Residue replacements in a minibinder against 2-phosphoxylose phosphatase 1

The target was 2-phosphoxylose phosphatase 1 from the nematode Diploscapter pachys, possibly represented here by a single domain. The site comprised two β-strand segments, their adjoining loops and a neighbouring helix with hydrophobic side chains. Binding was never measured, and all structures and outcomes described below are computational predictions.

Target sequence: MPDWLDAKTFDEAMKVMVITFDFVFGGPGFGEPASHEMNKLRAGTLLKTWINDMKAMISQNNETYKAIFYSAHDTTIIPLLRIFDVKDKLLPNLADPDFVANVVLELWKKDDGSYVVKAFYYPNSIAGTINFTSMISGCPPTDECPFDIFVNRCKSYLPDNIDLECLPKV

Starting binder, 68 residues: SDELLLLIVAQDADDPEGVMRRVLYDRQIPNADLLLRQLVRSYRRQVAAGIRADINVFRARDTDDDDQ

Predicted starting complex, target first:
């Protein structure tokens, strides 16, 4: 830290930067609520891909991929967590995810033939996993969310077509 | 109850092989060694080919394609 920059001024500058970064990537701030459209643009394509992967597994139309890993930009995880309404619960005080943080979804078939989703957050390489399934808005307060409920609550964040979503409406 | 599919998203800037390993073993995924080998192979092939996209995808299945 340069000698001309005292610790108080540095801390205040860092706070402003954190708030501004969060707002630019779809968070609430500056008198505005969280941006539905920004979160859809940042994480909606990934979420649609995940839902399509789960649908393909259920219908048995795809070869049985058991694990799919998505490497994405550092600005994808926060909007995804906002879509689930879990961002402030998992990252309080505008905390950023650690650069090794990851989000995991699991698709399960229950003994009665129904399908459920489980959701986990890995905050870093050391801390234990957090099952956040019960925190997802619209899901029941249990450690599994019925698949149809999960898909329906995500529906407004799913692009119909990336090209069509980017075109001006006439 | 049967687990059918595991989906992981992580930051591209760091150790994706380490994330793959940790999640597969932490979730006690059956055939984790086979799945990890396939994910790592897919990752290394894309790096070697110079493939870069906004989202890179690596897939693994219960059967080893090299054994078929």

In the starting model, the binder's first strand (E3 to D12) formed backbone hydrogen bonds with target segments K66 to A72 and V103 to L107. Its side chains met the target's helical W50, M54 and M57 on one side, and F69, V104 and E106 on the other. The binder's first helix lay against target F69, F120 and Y122, and its second strand (N56 to A60) ran alongside target K66 to S71. Each mutant was made from, and compared with, the best design up to that point, called the working design. All replacements were in the binder.

1. R27Y, in the first helix, was predicted to weaken binding greatly. The arginine had rested on target E106 and F120 and formed a salt bridge with E106. Tyrosine lay against target Y122 and T129 instead, while binder I8 and V19 lost touch with target N102. Aromatic packing apparently made a poor substitute for the charge pair.

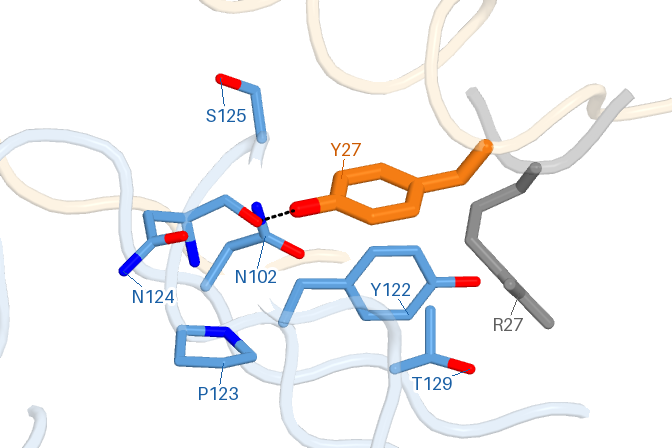
R27Y near target N102, Y122 and T129, with the old binder laid onto the new pose, the old side chain gray, the new one orange and target residues blue. Each close-up shows one of several predicted models, with close polar atoms joined by dashes; the text goes by what most predictions agree on, which may be fewer bonds.

2. V9L, in the first strand, was expected to be a much weaker binder. Valine had nestled among target L46, W50, Y70 and V103, with its backbone bonded to V103. The mutant could not be placed reliably on the target, suggesting that this hydrophobic pocket had little room for a longer side chain.

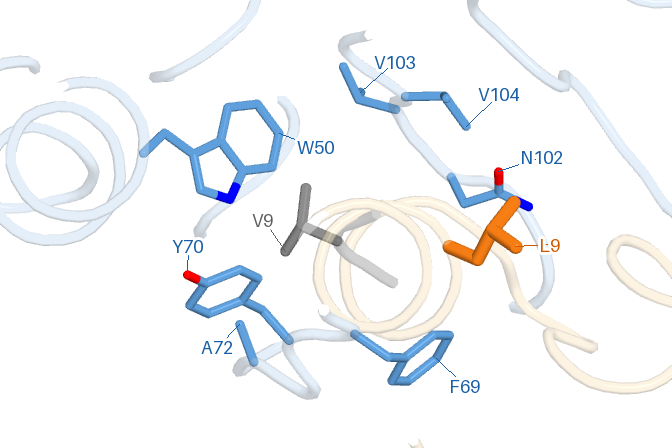
V9L, overlaid on the earlier pose, with target W50, Y70 and V103.

3. R27N was predicted to be deleterious. Asparagine, short and neutral, gave up the contacts with target E106 and F120. It hydrogen-bonded to target Y122, but binder D26 lost its own bond to that residue. One hydrogen bond thus replaced another, and the missing salt bridge probably went uncompensated.

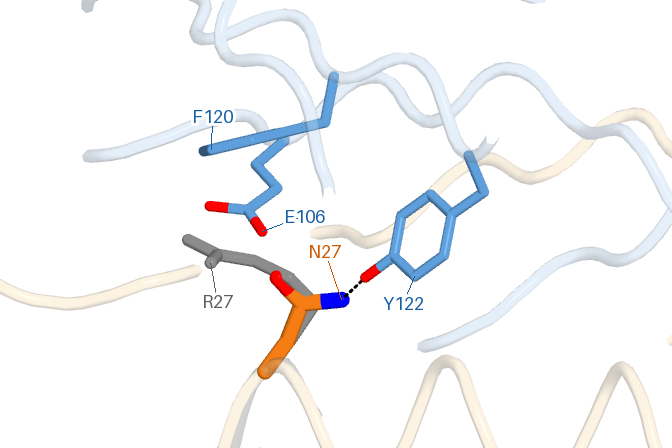
R27N with target E106, F120 and Y122.

4. L24K, in the first helix, was predicted to weaken binding. Leucine had only grazed target A67, and lysine found no stable partner. Although binder A13 and D26 gained hydrogen bonds, binder V23 came away from target V104. A charge here may have disturbed the helix's hydrophobic packing.

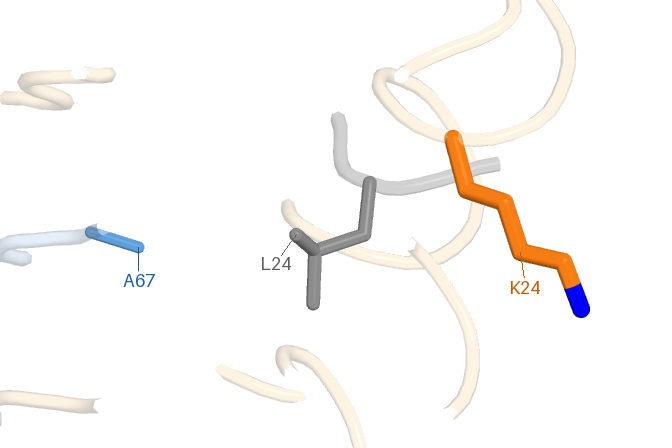
L24K beside target A67.

5. L4K/D12Q, at opposite ends of the first strand, was predicted to be strongly deleterious. L4 had been lodged among target M57, L107, K109 and Y115, and the backbone of D12 had bonded to target A72. No dependable model of the complex emerged, and the effects of the two replacements could not be separated.

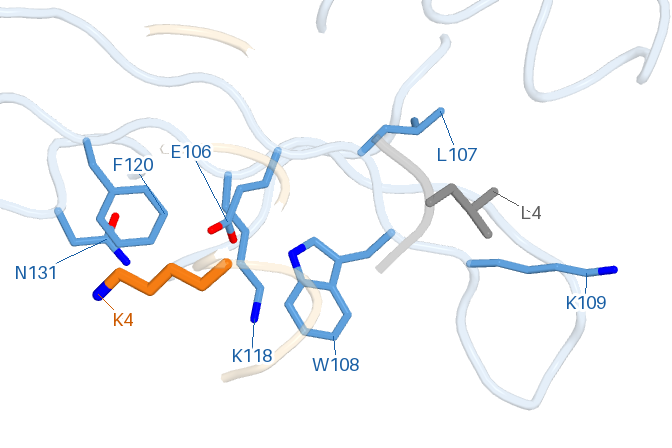
L4K, overlaid on the earlier pose, with target E106, L107, W108 and K109.

6. D54Q/A60H was expected to be a weaker binder. The binder's loop residue D54 had brushed target S71, A72 and H73, whereas glutamine lay against target I68. In the second strand, A60 had made backbone bonds to target K66 and A67, but histidine merely skimmed target E63. Disrupted strand pairing was a plausible cause, although either replacement could have produced it.

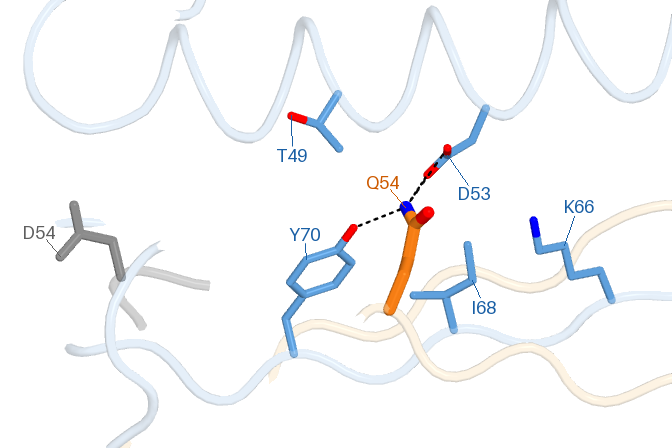
D54Q, with the old binder laid onto the new pose, near target K66, I68 and Y70.

7. I8L, in the first strand, was predicted to strengthen binding. Leucine retained isoleucine's backbone bonds to target I68 and Y70 and its packing against F69, N102 and V104. Elsewhere, binder L7 reached target D53, Q11 reached target I77 and D54 formed a backbone bond with target H73, while L6 lost target A67 and V19 lost target F69. Moving the side-chain branch away from the backbone may have let the strand settle differently, but the contacts gave no clear explanation. This mutant became the working design.

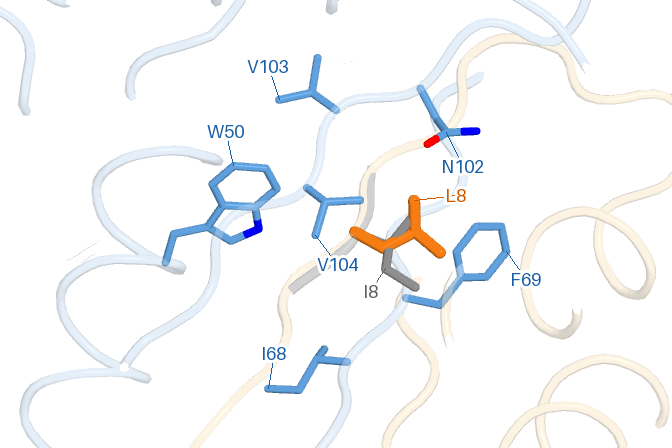
I8L with target I68, F69, N102 and V104.

8. L7K/Q11K was predicted to weaken binding severely. L7 had faced target W50, D53 and I68, and Q11 had touched target D74, T75 and I77. The binder shifted, so that K7 met target Y65 and V104 and formed a salt bridge with E106, while K11 lay against target V100. The strand may have moved to keep lysine out of a hydrophobic environment, though neither replacement was tested alone.

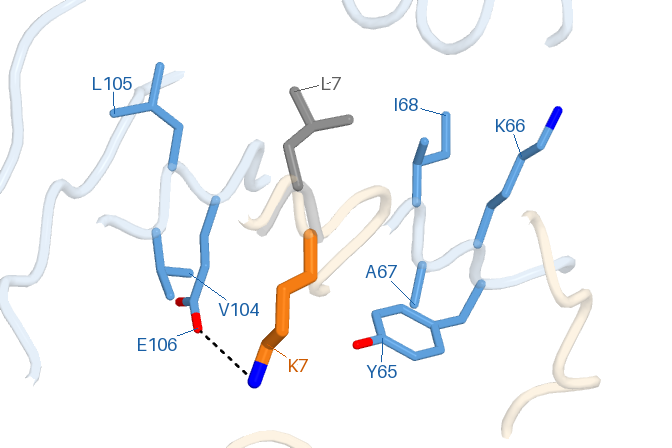
L7K with target Y65, V104 and E106.

9. A53F, in the loop before the binder's second strand, was expected to be a far weaker binder. Alanine had made only slight contact with target H73, and with phenylalanine the binder's position became uncertain. So marginal a contact did not explain the result, though the ring may have been too bulky for this loop.

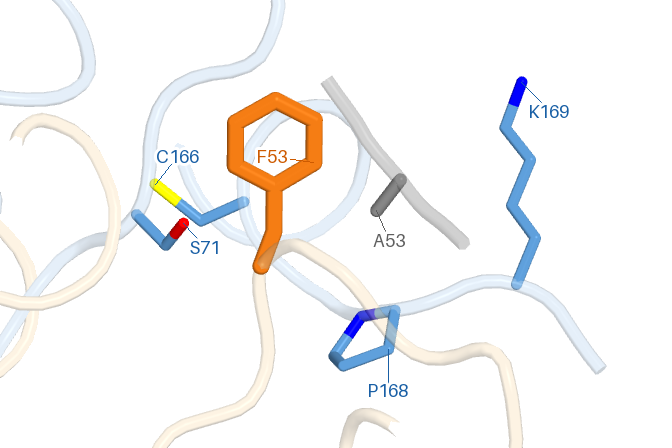
A53F, overlaid on the earlier pose, with target S71, C166 and P168.

10. L6M/L39P was predicted to be highly deleterious. Methionine kept the backbone bonds to target K66 and I68 and the contact with V104, but exchanged E106 for A67. In the second helix, proline lost leucine's light contacts with target A67 and F69. The binder shifted, and its L4 left target M57. Proline lacks the amide hydrogen needed within a helix and may have distorted the fold, although its effect was not isolated.

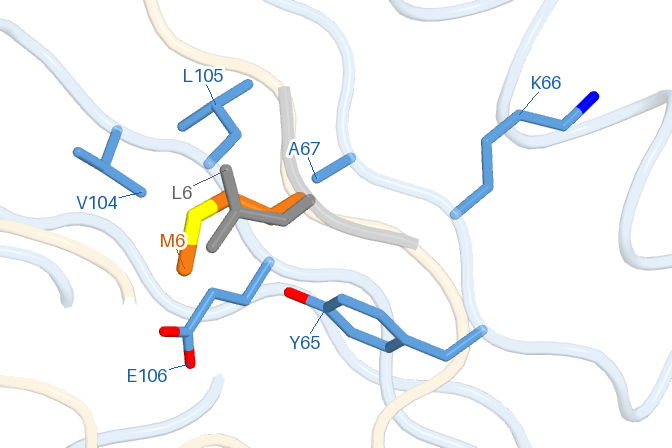
L6M with target K66, A67, V104 and E106.

11. R27Y/A53Y was predicted to weaken binding substantially. Y27 lay against target V104, F120 and Y122, with no salt bridge to E106. Y53 reached target L167 and P168, where alanine had only grazed H73. R27Y alone had already carried a large predicted penalty, and these added contacts did not rescue it.

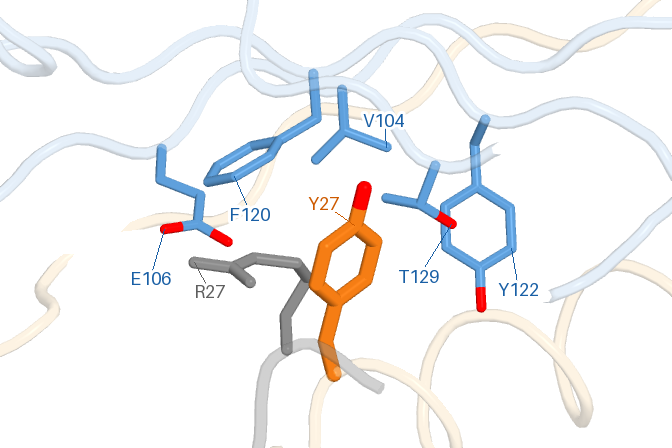
R27Y with target V104, E106, F120 and Y122.

12. E3V, at the start of the first strand, was predicted to be deleterious. Valine kept the contacts with target E106 and W108, removed a negative charge close to E106 and gained a backbone bond to target K66. However, binder L5, L7 and V9 lost contact with target M57, D53 and V103, respectively. Looser packing along the strand may have outweighed any relief of repulsion.

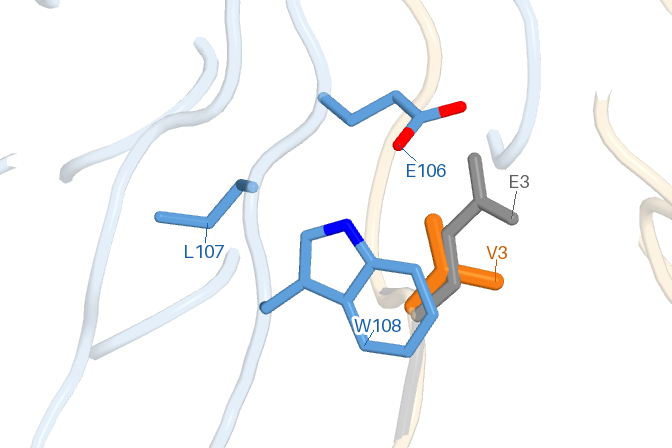
E3V with target E106, L107 and W108.

13. E3N/L24Y was expected to be a much weaker binder. Asparagine also removed the like charge while staying against target E106 and W108, and tyrosine pressed on target A67, which leucine had scarcely reached. As with E3V, binder L7 lost target D53 and V9 lost target V103. The larger penalty could have come from either replacement.

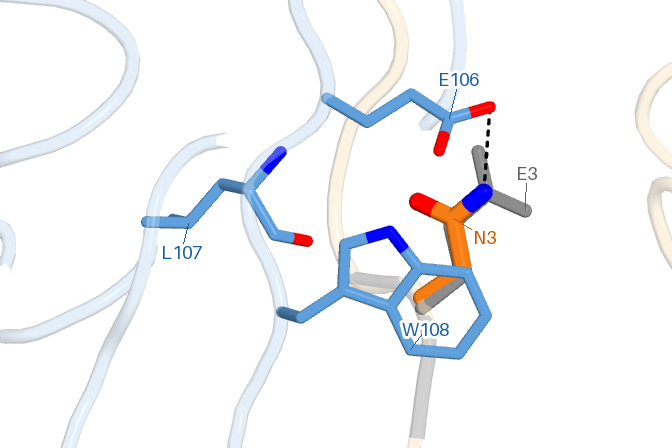
E3N with target E106, L107 and W108.

14. L4A/L8M was predicted to weaken binding sharply. L4 had filled the space by target M57, L107 and Y115, and L8 had rested on target F69, N102 and V104. The mutant had no well-defined placement. Shortening one hydrophobic anchor and making another more flexible could each have contributed.

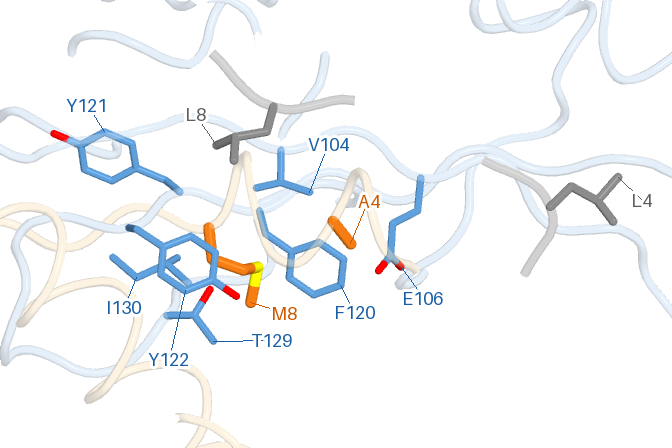
L8M and L4A, overlaid on the earlier pose, with target V104, E106, F120 and Y122.

15. D12S was predicted to be strongly deleterious. Aspartate had made a backbone bond to target A72, which serine could in principle also make, yet no reliable complex was obtained. The contacts did not account for this. The sensitivity of the position did suggest that D12Q might have contributed to the outcome of mutant 5.

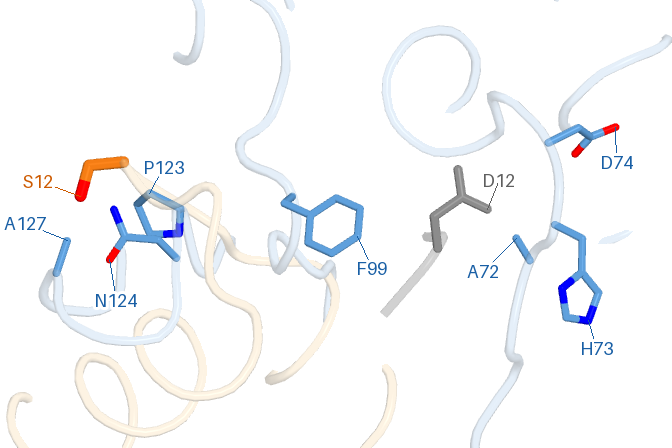
D12S, overlaid on the earlier pose, with target A72, H73 and D74.

16. R27F was expected to be a far weaker binder. The ring spread across target V104, E106, F120 and Y122 but could not form a salt bridge. Binder L6 lost target E106 and L8 lost target V104. Together with the tyrosine and asparagine results, this implied that the arginine's charge and reach mattered more than additional hydrophobic surface.

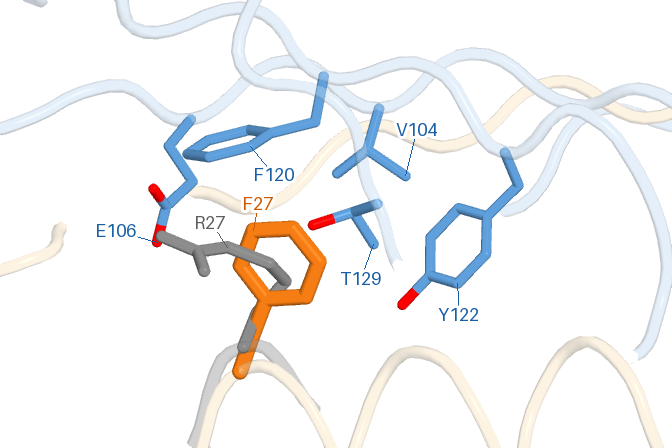
R27F with target V104, E106, F120 and Y122.

17. L4K/A10V was predicted to strengthen binding. The first strand slid along the target by one residue, changing which way its side chains faced. K4 took the place of E3, against target W108 and E106, turning a like-charge contact into a salt bridge. L5 inherited the pocket by target M57, L107 and Y115, and binder D2 formed a salt bridge with target K110. Whereas A10 had touched target F69, V10 entered the pocket of L46, W50, Y70 and V103 previously held by V9, and also reached I77. The run of leucines probably allowed this slip while keeping the hydrophobic sites filled. Neither replacement could be credited alone, and both were carried into the working design.

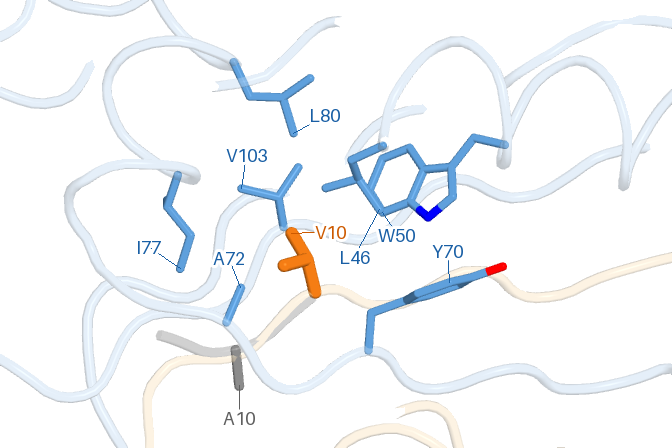
A10V with target L46, W50, Y70, I77 and V103.

18. L6F was predicted to weaken binding. In the new register, L6 lay among target D53, M54, M57, K66, I68 and L107. Phenylalanine kept these contacts except I68. Binder L7 gained target F69 but lost V104 and E106, and L8 lost target D53. The rigid ring may have nudged the neighbouring residues out of place.

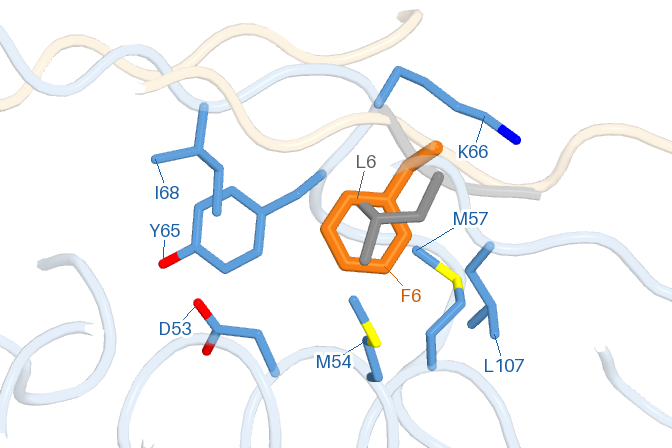
L6F with target M54, M57, I68 and L107.

19. L8F/A60T was predicted to be markedly deleterious. F8 retained leucine's contacts with target W50, D53, M54 and I68 and added packing against L105. T60 made further contacts with target A67 but lost the backbone bond to K66. Binder K4 also lost its salt bridge with target E106. Either larger side chain may have strained the strand pairing.

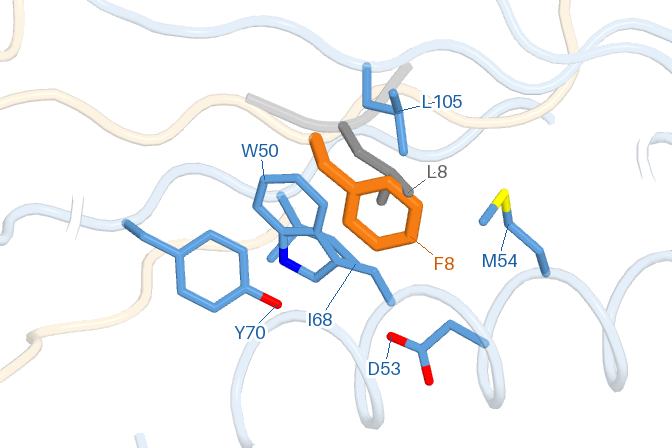
L8F with target W50, M54, I68 and L105.

The best design overall was mutant 17, which carried L4K/I8L/A10V. Its interface was modelled with confidence, and it was expected to be a much stronger binder than the starting design.

Final sequence: SDEKLLLLVVQDADDPEGVMRRVLYDRQIPNADLLLRQLVRSYRRQVAAGIRADINVFRARDTDDDDQ

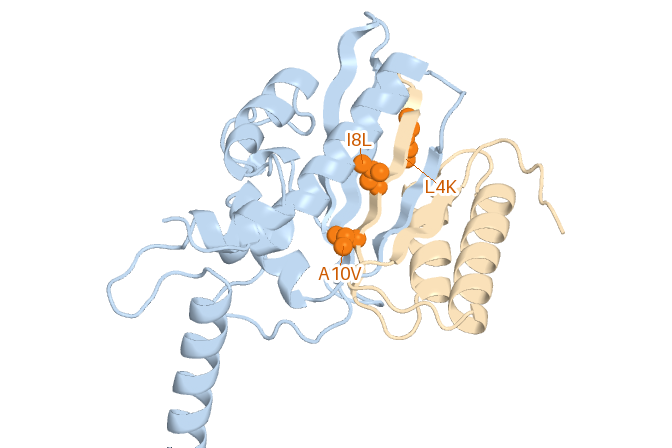
The whole final complex, with the target pale blue, the binder pale orange and the side chains that differ from the start shown as orange spheres.

For this target, the predictions favored a binder strand held by backbone hydrogen bonds and lined with aliphatic side chains of suitable size. In the final register, binder L5, L6 and L8 covered the surface around target W50, M54, M57, I68 and L107, while L7 and V9 met target V104 and F69. The pocket formed by target L46, W50, Y70 and V103 appeared to suit valine, supplied by V10. Positive charge was favored near target E106, where binder K4 and R27 both formed salt bridges. Binder R22 and D26 added hydrogen bonds around target Y122 to A127, and N56, F58 and A60 secured the second strand. Aspartate at binder position 12 and alanine at positions 53 and 60 were best retained, although position 60 was changed only in combination.

The predictions disfavored neutral replacements of R27, leucine in place of the pocket valine, phenylalanine at position 6 and lysine at position 24. Mutants with lysine amid the leucine run or proline in the second helix also fared poorly, though each carried another replacement. Because the first strand could slip, the side chain favored at a position depended on which part of the target it came to face.